# Side-chain replacements in a minibinder against a cytochrome c domain-containing protein

The target was a cytochrome c domain-containing protein from Pseudomonadota.

Target sequence: MKNLLKVAAVVLCCVGASARVYADAPALAVKNGDSEHSFTAAELLARPDNKSVSLTGTASGDIYRHKVEYRAVPLLALLGNHLDAHFDTVEVQATDGFVSEIPLSLVERGVHNGAVAWVAVEDPAHPWPALPNESASAGPFYLVWQFPERSGVSREQWPYKVARIALVESPDHRWPQLAVPATFAHDAGVKRGHDVFTVQCIACHKMNGGGAGAVGPDLGQPMNVTQYFKDAGLRALIRDPHQVRTWPEQRMIGFGPNVISDADIDALLKYLHAMASVSAGGARQSSSEQ

Starting binder sequence: MKIVEELLDRIRKALPEYEIIDAEIYVVDEDKSRYVALAQLRKGDKKYSALLFIYEKDGKIKITYHIRPSSSGRAFFSHSEYFKD

Backbone model:
């Protein structure tokens, strides 16, 4: 049984005014430690290490389902040679609130016969096709992967409309709110579900305020998604959101079994349940706010 | 039945700029006054879709929401097989 204002409670910009400057610029910001550099599309197109990269439209994460020739720069080259070992994650922020958290080790495997990460750059003189159901392309900057299957690159690790790339700490260090609760520390299924969330869900969904993504609702606050969905409903939604019910601005994509296996959905559901408040006398989600 | 009317009145007061075209309200936990609403809204000639959370915090009823533009505004998750009762 469960039954649920806007008060301009959407305070103007949740992050104050600070993000506004770079959200409007046609440049890519790249941060490594205290260094931050801004690159225009023209600068990236002119780089000596810019290559013509051709991917099949059937590559597992490419938003374009047909062959596109990309002018692209190696992601590792943009990050630079002085990688601080303390920062083990590449955060890739899109203009629409999608924020991918990619292990640096996944990117580094490209030099050892793994998947190779490229930042594709849209040339205004040769624009990419429009995205499905949009007037805009994936540009001006798009993270793509050559040979993604060699490293098991997730579709959620192909952010498009990229504005910022930064080396950061791992999600678990940055957001203790994501951590498996201590009472479930021995549950391998819950721990597997935490890993599934971090790879497949975090780019769009926060958990109890943790994570940088802002495309979809927080899955843990003010109510945990398992408190108003049945497990069968969550499974159906994850597999094919359009079969459940949609509205025109629906952005959640379906995840087929080759992307998230049935066992991974089972584990994900365990993690989602573990993150809920469920005691009869109290709410476990006391860390919520606003 | 009566509770649904009360929740709709609270939503209207929280969103005075909007007309509610359609709304589905789901009980999450009646004893703790926790509800989820899926609504289609209108403001002038524009339509919106909303996901609303209605809950008690610090002795007060709080409503938080996500509103997005919509041309059709179909209700989300309207089937009982998907939502907890």
């Amino acid at each position: 049984m469960k039954n649920l204002l806007k008060v301009a409670a959407v305070v103007l910009c949740c992050v104050g005014a600070s993000a506004r400057v770079y959200a409007d610029a046609p440049a890519l910001a790249v941060k490594n430690g205290d260094s931050e550099h801004s690159f225009t599309a023209a600068e990236l197109l002119a780089r000596p290490d810019n290559k013509s990269v051709s991917l099949t439209g059937t590559a597992s994460g490419d938003i374009y389902r047909h062959k596109v020739e990309y002018r692209a720069v190696p992601l590792l080259a943009l990050l630079g040679n002085h990688l601080d070992a303390h920062f083990d994650t590449v955060e890739v922020q899109a203009t629409d609130g999608f924020v991918s958290e990619i292990p640096l080790s996944l990117v580094e495997r490209g030099v050892h016969n793994g998947a190779v990460a490229w930042v594709a750059v849209e040339d205004p003189a040769h624009p990419w096709p429009a995205l499905p159901n949009e007037s805009a392309s994936a540009g001006p900057f798009y993270l793509v992967w050559q040979f993604p299957e060699r490293s098991g690159v997730s579709r959620e690790q192909w952010p498009y409309k990229v504005a910022r790339i930064a080396l950061v700490e791992s999600p678990d260090h940055r957001w203790p709110q994501l951590a498996v609760p201590a009472t479930f520390a021995h549950d391998a299924g819950v721990k597997r579900g935490h890993d599934v969330f971090t790879v497949q869900c975090i780019a769009c969904h926060k958990m109890n305020g943790g994570g940088a993504g802002a495309v979809g609702p927080d899955l843990g606050q003010p109510m945990n998604v398992t408190q108003y969905f049945k497990d069968a409903g969550l499974r159906a939604l994850i597999r094919d959101p359009h079969q459940v019910r949609t509205w025109p601005e629906q952005r959640m994509i379906g995840f087929g079994p080759n992307v998230i296996s049935d066992a991974d959905i089972d584990a994900l559901l365990k993690y989602l349940h573990a993150m809920a408040s469920v005691s009869a006398g109290g709410a476990r989600q006391s860390s919520s706010e606003q | 039945m009566k509770i649904v009317e009360e929740l709709l009145d609270r939503i209207r007061k929280a969103l005075p700029e909007y007309e509610i075209i359609d709304a589905e309200i789901y009980v999450v936990d009646e004893d703790k006054s926790r509800y989820v609403a899926l609504a289609q809204l209108r403001k002038g000639d524009k339509k919106y879709s909303a996901l609303l959370f209605i809950y008690e915090k610090d002795g007060k009823i709080k409503i938080t929401y996500h509103i997005r533009p919509s041309s059709s505004g179909r209700a989300f998750f309207s089937h009982s097989e998907y939502f907890k009762d």

All structures and binding outcomes described here were computed predictions, with no experimental measurements behind them.

## Tyr35Leu + Lys84Gln

Tyr35Leu + Lys84Gln was predicted to destabilize the complex greatly. In the starting design, binder strand residue Tyr35 only grazed target Met223. Binder loop residue Lys84 lay against target Tyr228, Phe229 and Lys230, shared a backbone hydrogen bond with Tyr228, and bonded to the backbone of Thr226.

The variant could not be placed reliably on the target. Losing the long, charged lysine was a plausible cause, but neither replacement was tested alone. The starting design remained the incumbent.

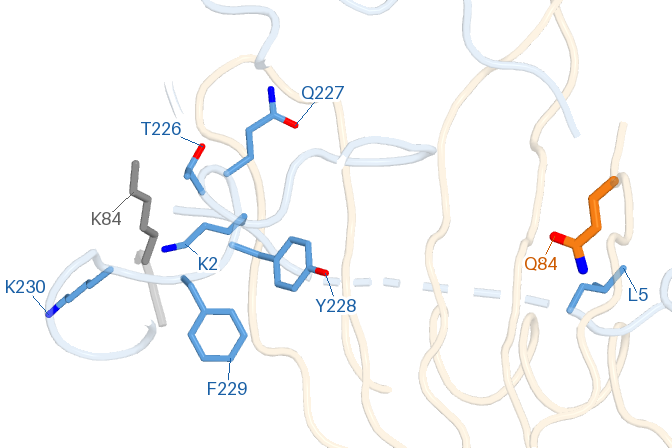
Lys84Gln overlaid on the earlier pose near target Thr226 to Lys230, with the old side chain gray, the new one orange and target residues blue. Throughout, dashed lines are the polar contacts of just the one model drawn; only those that persist from model to model count as bonds in the text.

## Ser49Ala + Ser78Ile

Relative to the incumbent, Ser49Ala + Ser78Ile was expected to be highly beneficial for binding. Binder strand position 49 rested against target Trp247 as either serine or alanine. In the binder loop, Ser78 had made no consistent contact, whereas Ile78 packed against target Val244, Arg245 and Thr246 and formed a backbone hydrogen bond with Val244.

The binder also shifted. Its His66 met target Gly216 and bonded to the backbone of target Val215, and its Arg68 bonded to that of target Ala214, while its Ser80 lost a bond to target Lys230. The branched, nonpolar isoleucine may have anchored the loop, although the gain could be assigned only to the pair. Both replacements were carried forward.

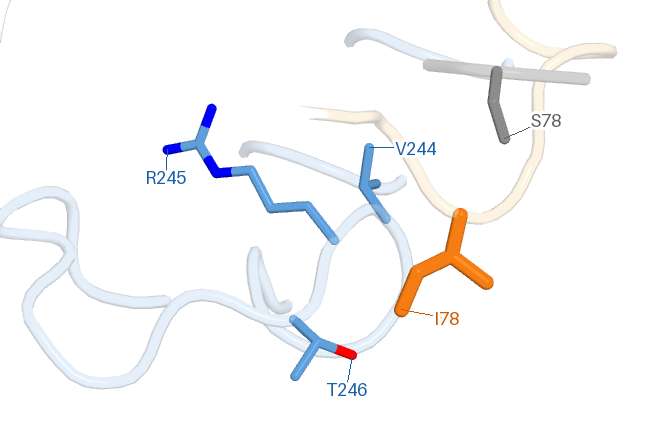
Ser78Ile beside target Val244, Arg245 and Thr246, with the old binder overlaid on the new pose.

## Glu81Phe

In modelled binding, the Glu81Phe variant underperformed the incumbent. Binder loop residue Glu81 had hydrogen-bonded through its backbone to target Lys230, which Phe81 only brushed. Binder Ala75 gained contact with target Thr246, but binder Arg68 lost its bond to target Ala214. An acidic side chain probably suited the neighboring lysine better than an aromatic ring did.

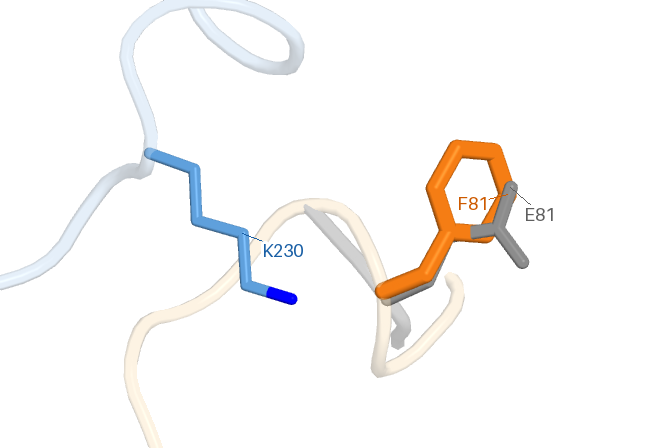
Glu81Phe beside target Lys230.

## Ile54Trp

The computed verdict on Ile54Trp was strongly detrimental. This binder strand position had only marginal contact with target Met223 before and after. The pose nevertheless moved, bringing binder Leu38 against target Arg245 and separating binder Arg68 from target Trp247. The bulky indole may have acted indirectly, by disturbing the binder's own packing.

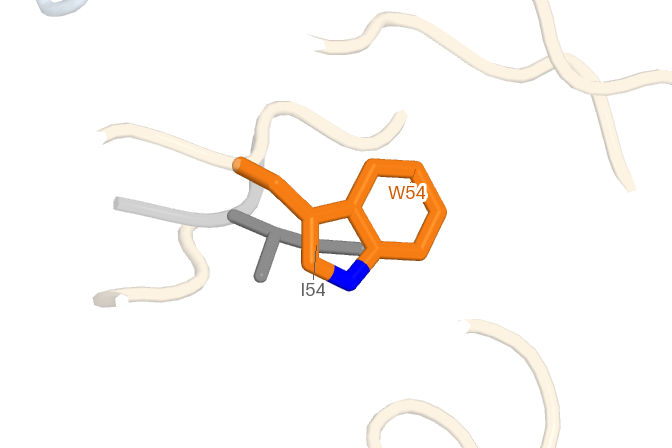
Ile54Trp, with no target residue near enough to be shown.

## Phe76Tyr

Phe76Tyr destabilized the predicted complex. Binder loop residue Phe76 had skimmed target Arg245, and tyrosine made similarly faint contact with target Arg245 and Thr246. The added hydroxyl gained no hydrogen bond to the target and the pose shifted, but the contacts offered no clear explanation.

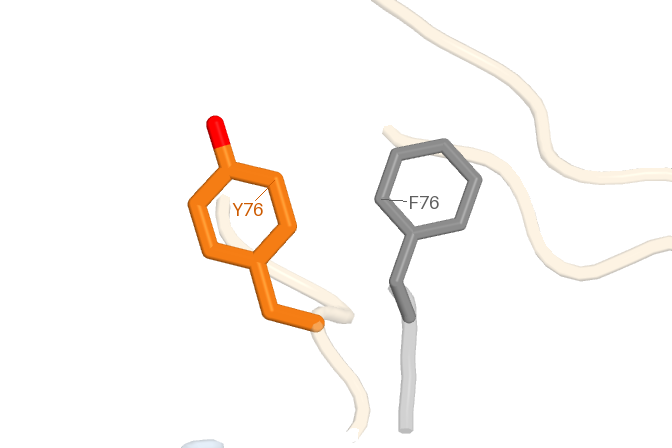
Phe76Tyr, with no target residue within drawing distance.

## Ser70Gln

Ser70Gln was predicted to be highly detrimental to binding relative to the incumbent. This binder loop position exchanged light contact with target Trp247 and Glu249 for light contact with Pro248. As the pose moved, binder His66 lost its contacts with target Val215 and Gly216, and binder Arg68 its bond to target Ala214. The longer side chain may have displaced the adjoining binder strand.

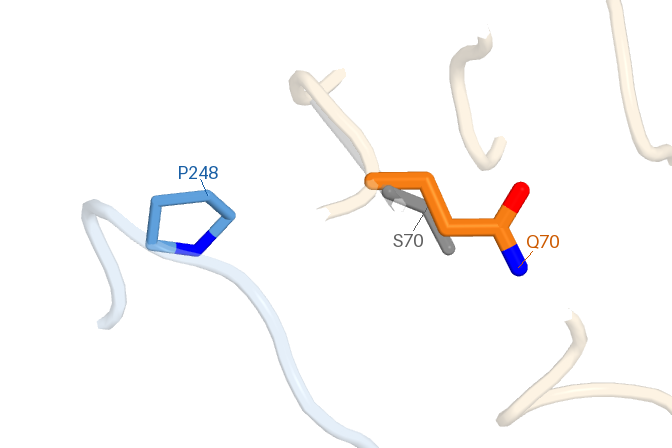
Ser70Gln near target Pro248, with the old binder superimposed on the new pose.

## Phe83Met

The Phe83Met variant outperformed the incumbent in predicted binding. Both side chains at this binder loop position packed against target Tyr228 and Phe229, although the pose changed. Flexible methionine may have fitted this aromatic surface more closely than a rigid ring while remaining hydrophobic. Phe83Met joined Ser49Ala + Ser78Ile in the incumbent.

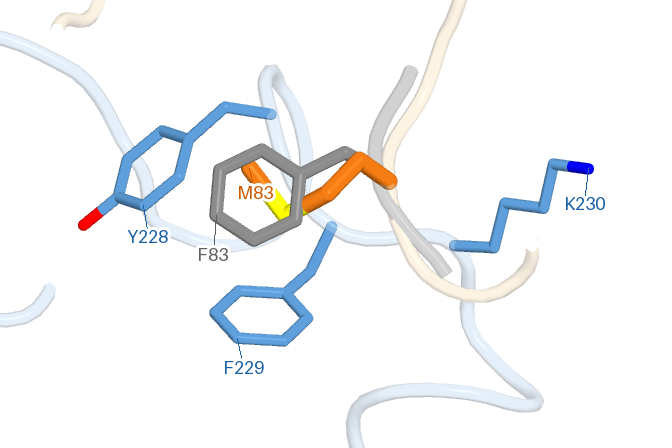
Phe83Met beside target Tyr228, Phe229 and Lys230.

## Phe53Trp + Ala75Tyr

For Phe53Trp + Ala75Tyr, the prediction was strongly unfavorable. Binder strand residue Phe53 had packed against target Pro222, Met223 and Tyr228. Tryptophan kept the first two contacts, reached target Pro217 and hydrogen-bonded to Tyr228.

In the incumbent's loop, Ala75 lay against target Thr246 and shared a backbone hydrogen bond with it. Tyr75 scarcely reached that threonine, and binder Ser72 also lost its bond there. Loosening of the loop may have contributed, but this variant could not separate the two replacements.

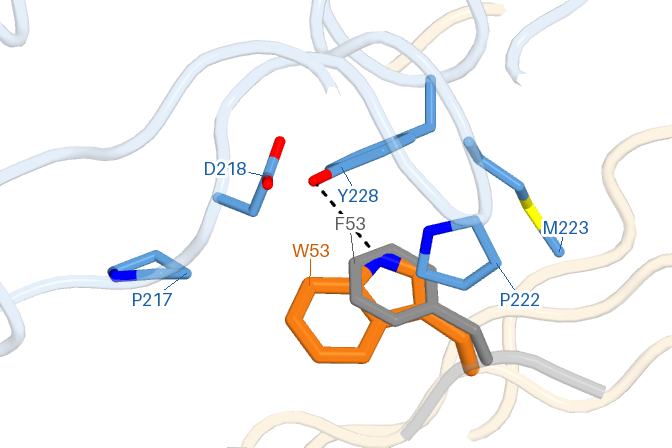
Phe53Trp among target Pro217, Asp218, Pro222, Met223 and Tyr228.

## Phe53Trp + Ser70Gly

Phe53Trp + Ser70Gly was computed to destabilize the complex. Binder Trp53 again traded packing against target Tyr228 for a hydrogen bond. Binder Ser70, which in this incumbent rested on target Trp247, became a glycine that only grazed target Pro248 and Glu249.

Binder Arg68, Pro69 and Ser71 lost hydrogen bonds to target Val215, Trp247 and Glu249, respectively, and new contacts with the target's C-terminal tail did not compensate. Glycine may have made the loop too flexible, though its effect was not isolated.

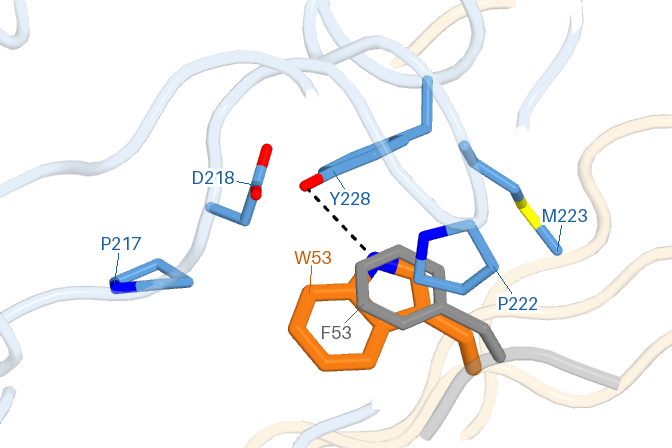
Phe53Trp with target Pro217, Pro222, Met223 and Tyr228 nearby.

## Thr64Asp + Ala75Tyr

Compared with the incumbent, Thr64Asp + Ala75Tyr was expected to impair binding severely. Binder strand position 64 went from grazing target Pro222 to packing against it, and binder Tyr82 gained contact with target Ala232. However, binder positions 72 and 75 again lost their bonds to target Thr246. Placing a carboxylate against nonpolar proline may have added a desolvation cost.

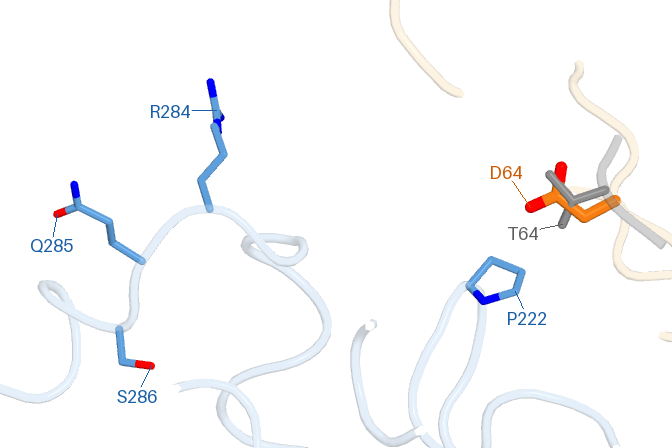
Thr64Asp near target Pro222, Arg284, Gln285 and Ser286.

## Ala75Tyr + Phe77Glu

Modelled binding of the Ala75Tyr + Phe77Glu variant fell far below that of the incumbent. Binder Tyr75 had no lasting target contact, binder Ser72 lost its bond to target Thr246, and binder Ile78 no longer packed against target Val244. Binder loop position 77 touched the target only lightly with either side chain, so the phenylalanine may have served mainly to support the loop's shape.

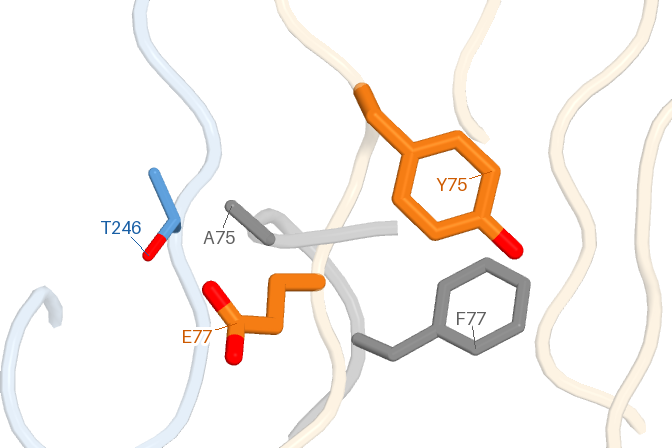
Ala75Tyr + Phe77Glu near target Thr246, with the old binder overlaid on the new pose.

## Ala75Tyr

The computed verdict on Ala75Tyr alone was detrimental. Binder position 75 lost its packing and backbone bond with target Thr246, and binder Ser72 lost its bond too. A small side chain probably allowed the two backbones to approach closely. Because this penalty was smaller than in the three earlier pairs containing Ala75Tyr, their other replacements (Phe53Trp, Thr64Asp and Phe77Glu) probably added costs of their own.

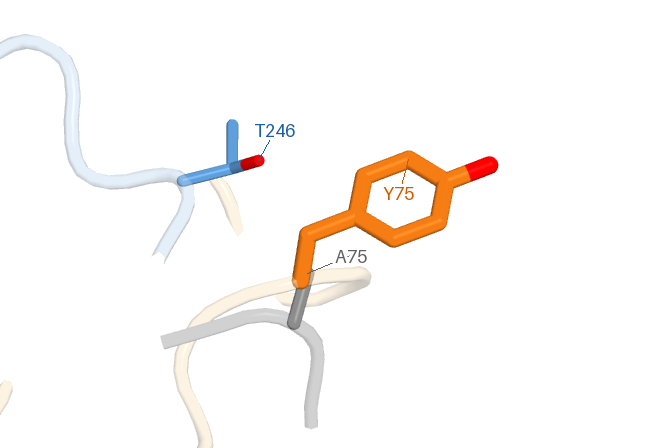
Ala75Tyr beside target Thr246.

## His66Phe + Ala75Tyr

His66Phe + Ala75Tyr made the predicted complex less stable. Binder strand residue His66 had bonded to the backbone of target Val215 and packed against Gly216 and Pro217. Phenylalanine packed against all three, but its ring could not supply the hydrogen bond. Binder positions 72 and 75 again lost their bonds to target Thr246. The outcome resembled that of Ala75Tyr alone, leaving the effect of His66Phe uncertain.

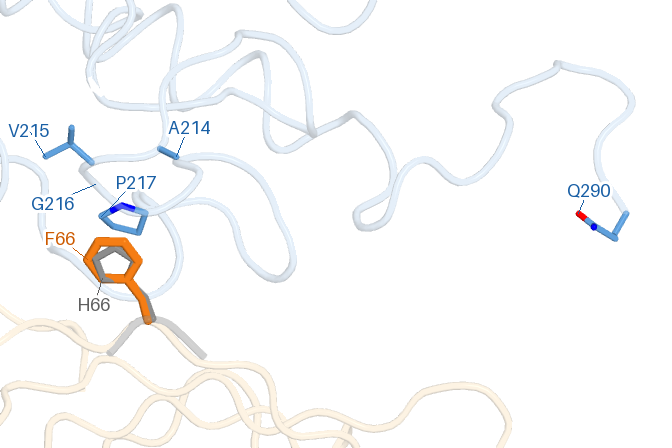
His66Phe beside target Ala214, Val215, Gly216 and Pro217.

## Arg34Ile + Ile67Thr

Against the incumbent, Arg34Ile + Ile67Thr was predicted to be very harmful to binding. At binder strand position 34, isoleucine preserved contact with target Met223 but lost arginine's hydrogen bond to the backbone of target Pro222. Binder Val28 moved from target Met223 and Gln227 to Tyr228, and binder Pro69 lost its bond to target Trp247, although binder Ser70 gained one to target Glu249.

Binder strand position 67 had no persistent target contact in either form. The lost arginine bond, weaker internal packing by threonine, or both could have been responsible.

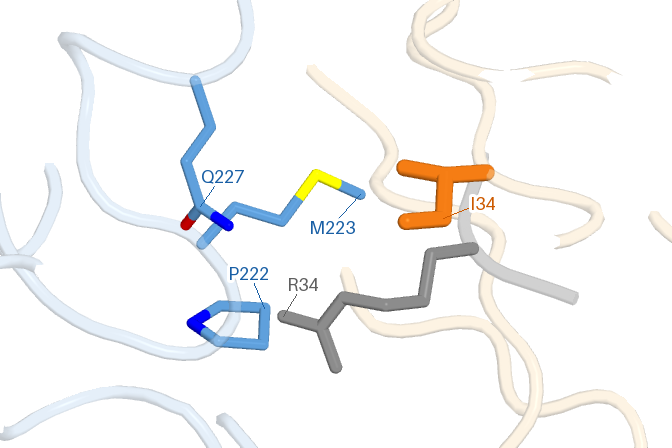
Arg34Ile near target Pro222, Met223 and Gln227.

## Ser49Ala + Ser78Ile + Phe83Met

The best design overall carried Ser49Ala + Ser78Ile + Phe83Met. Its predicted binding was far better than that of the starting design, and its interface was modelled with confidence.

Final binder sequence: MKIVEELLDRIRKALPEYEIIDAEIYVVDEDKSRYVALAQLRKGDKKYAALLFIYEKDGKIKITYHIRPSSSGRAFFIHSEYMKD

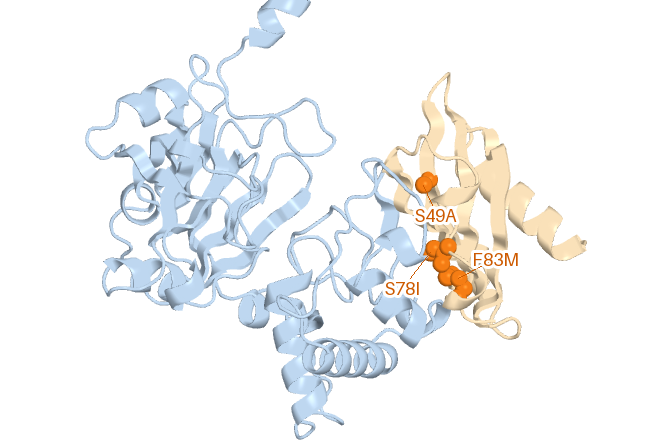
The final complex, with the target pale blue, the binder pale orange and the side chains from Ser49Ala + Ser78Ile + Phe83Met as orange spheres.

The predictions favored hydrophobic side chains over target Pro217, Pro222, Met223 and Tyr228, supplied by binder Val28, Val36, Leu51, Phe53 and Tyr55. They also favored flexible binder Met83 against target Tyr228 and Phe229 and, as a pair, small Ala49 and branched Ile78 against target Trp247 and Val244. Binder Arg34, His66, Arg68 and Lys84 offered hydrogen-bonding side chains to the target's backbone, while binder Ala75, Phe76, His79, Tyr82 and Lys84 paired backbone to backbone with target loops.

Within the binder, the predictions favored keeping serine at 70, alanine at 75, glutamate at 81 and phenylalanine at 76, and probably also at 53 and 77. They disfavored added aromatic bulk at 54, 75 and 81, and new packing obtained at the expense of hydrogen bonds to the target's loops.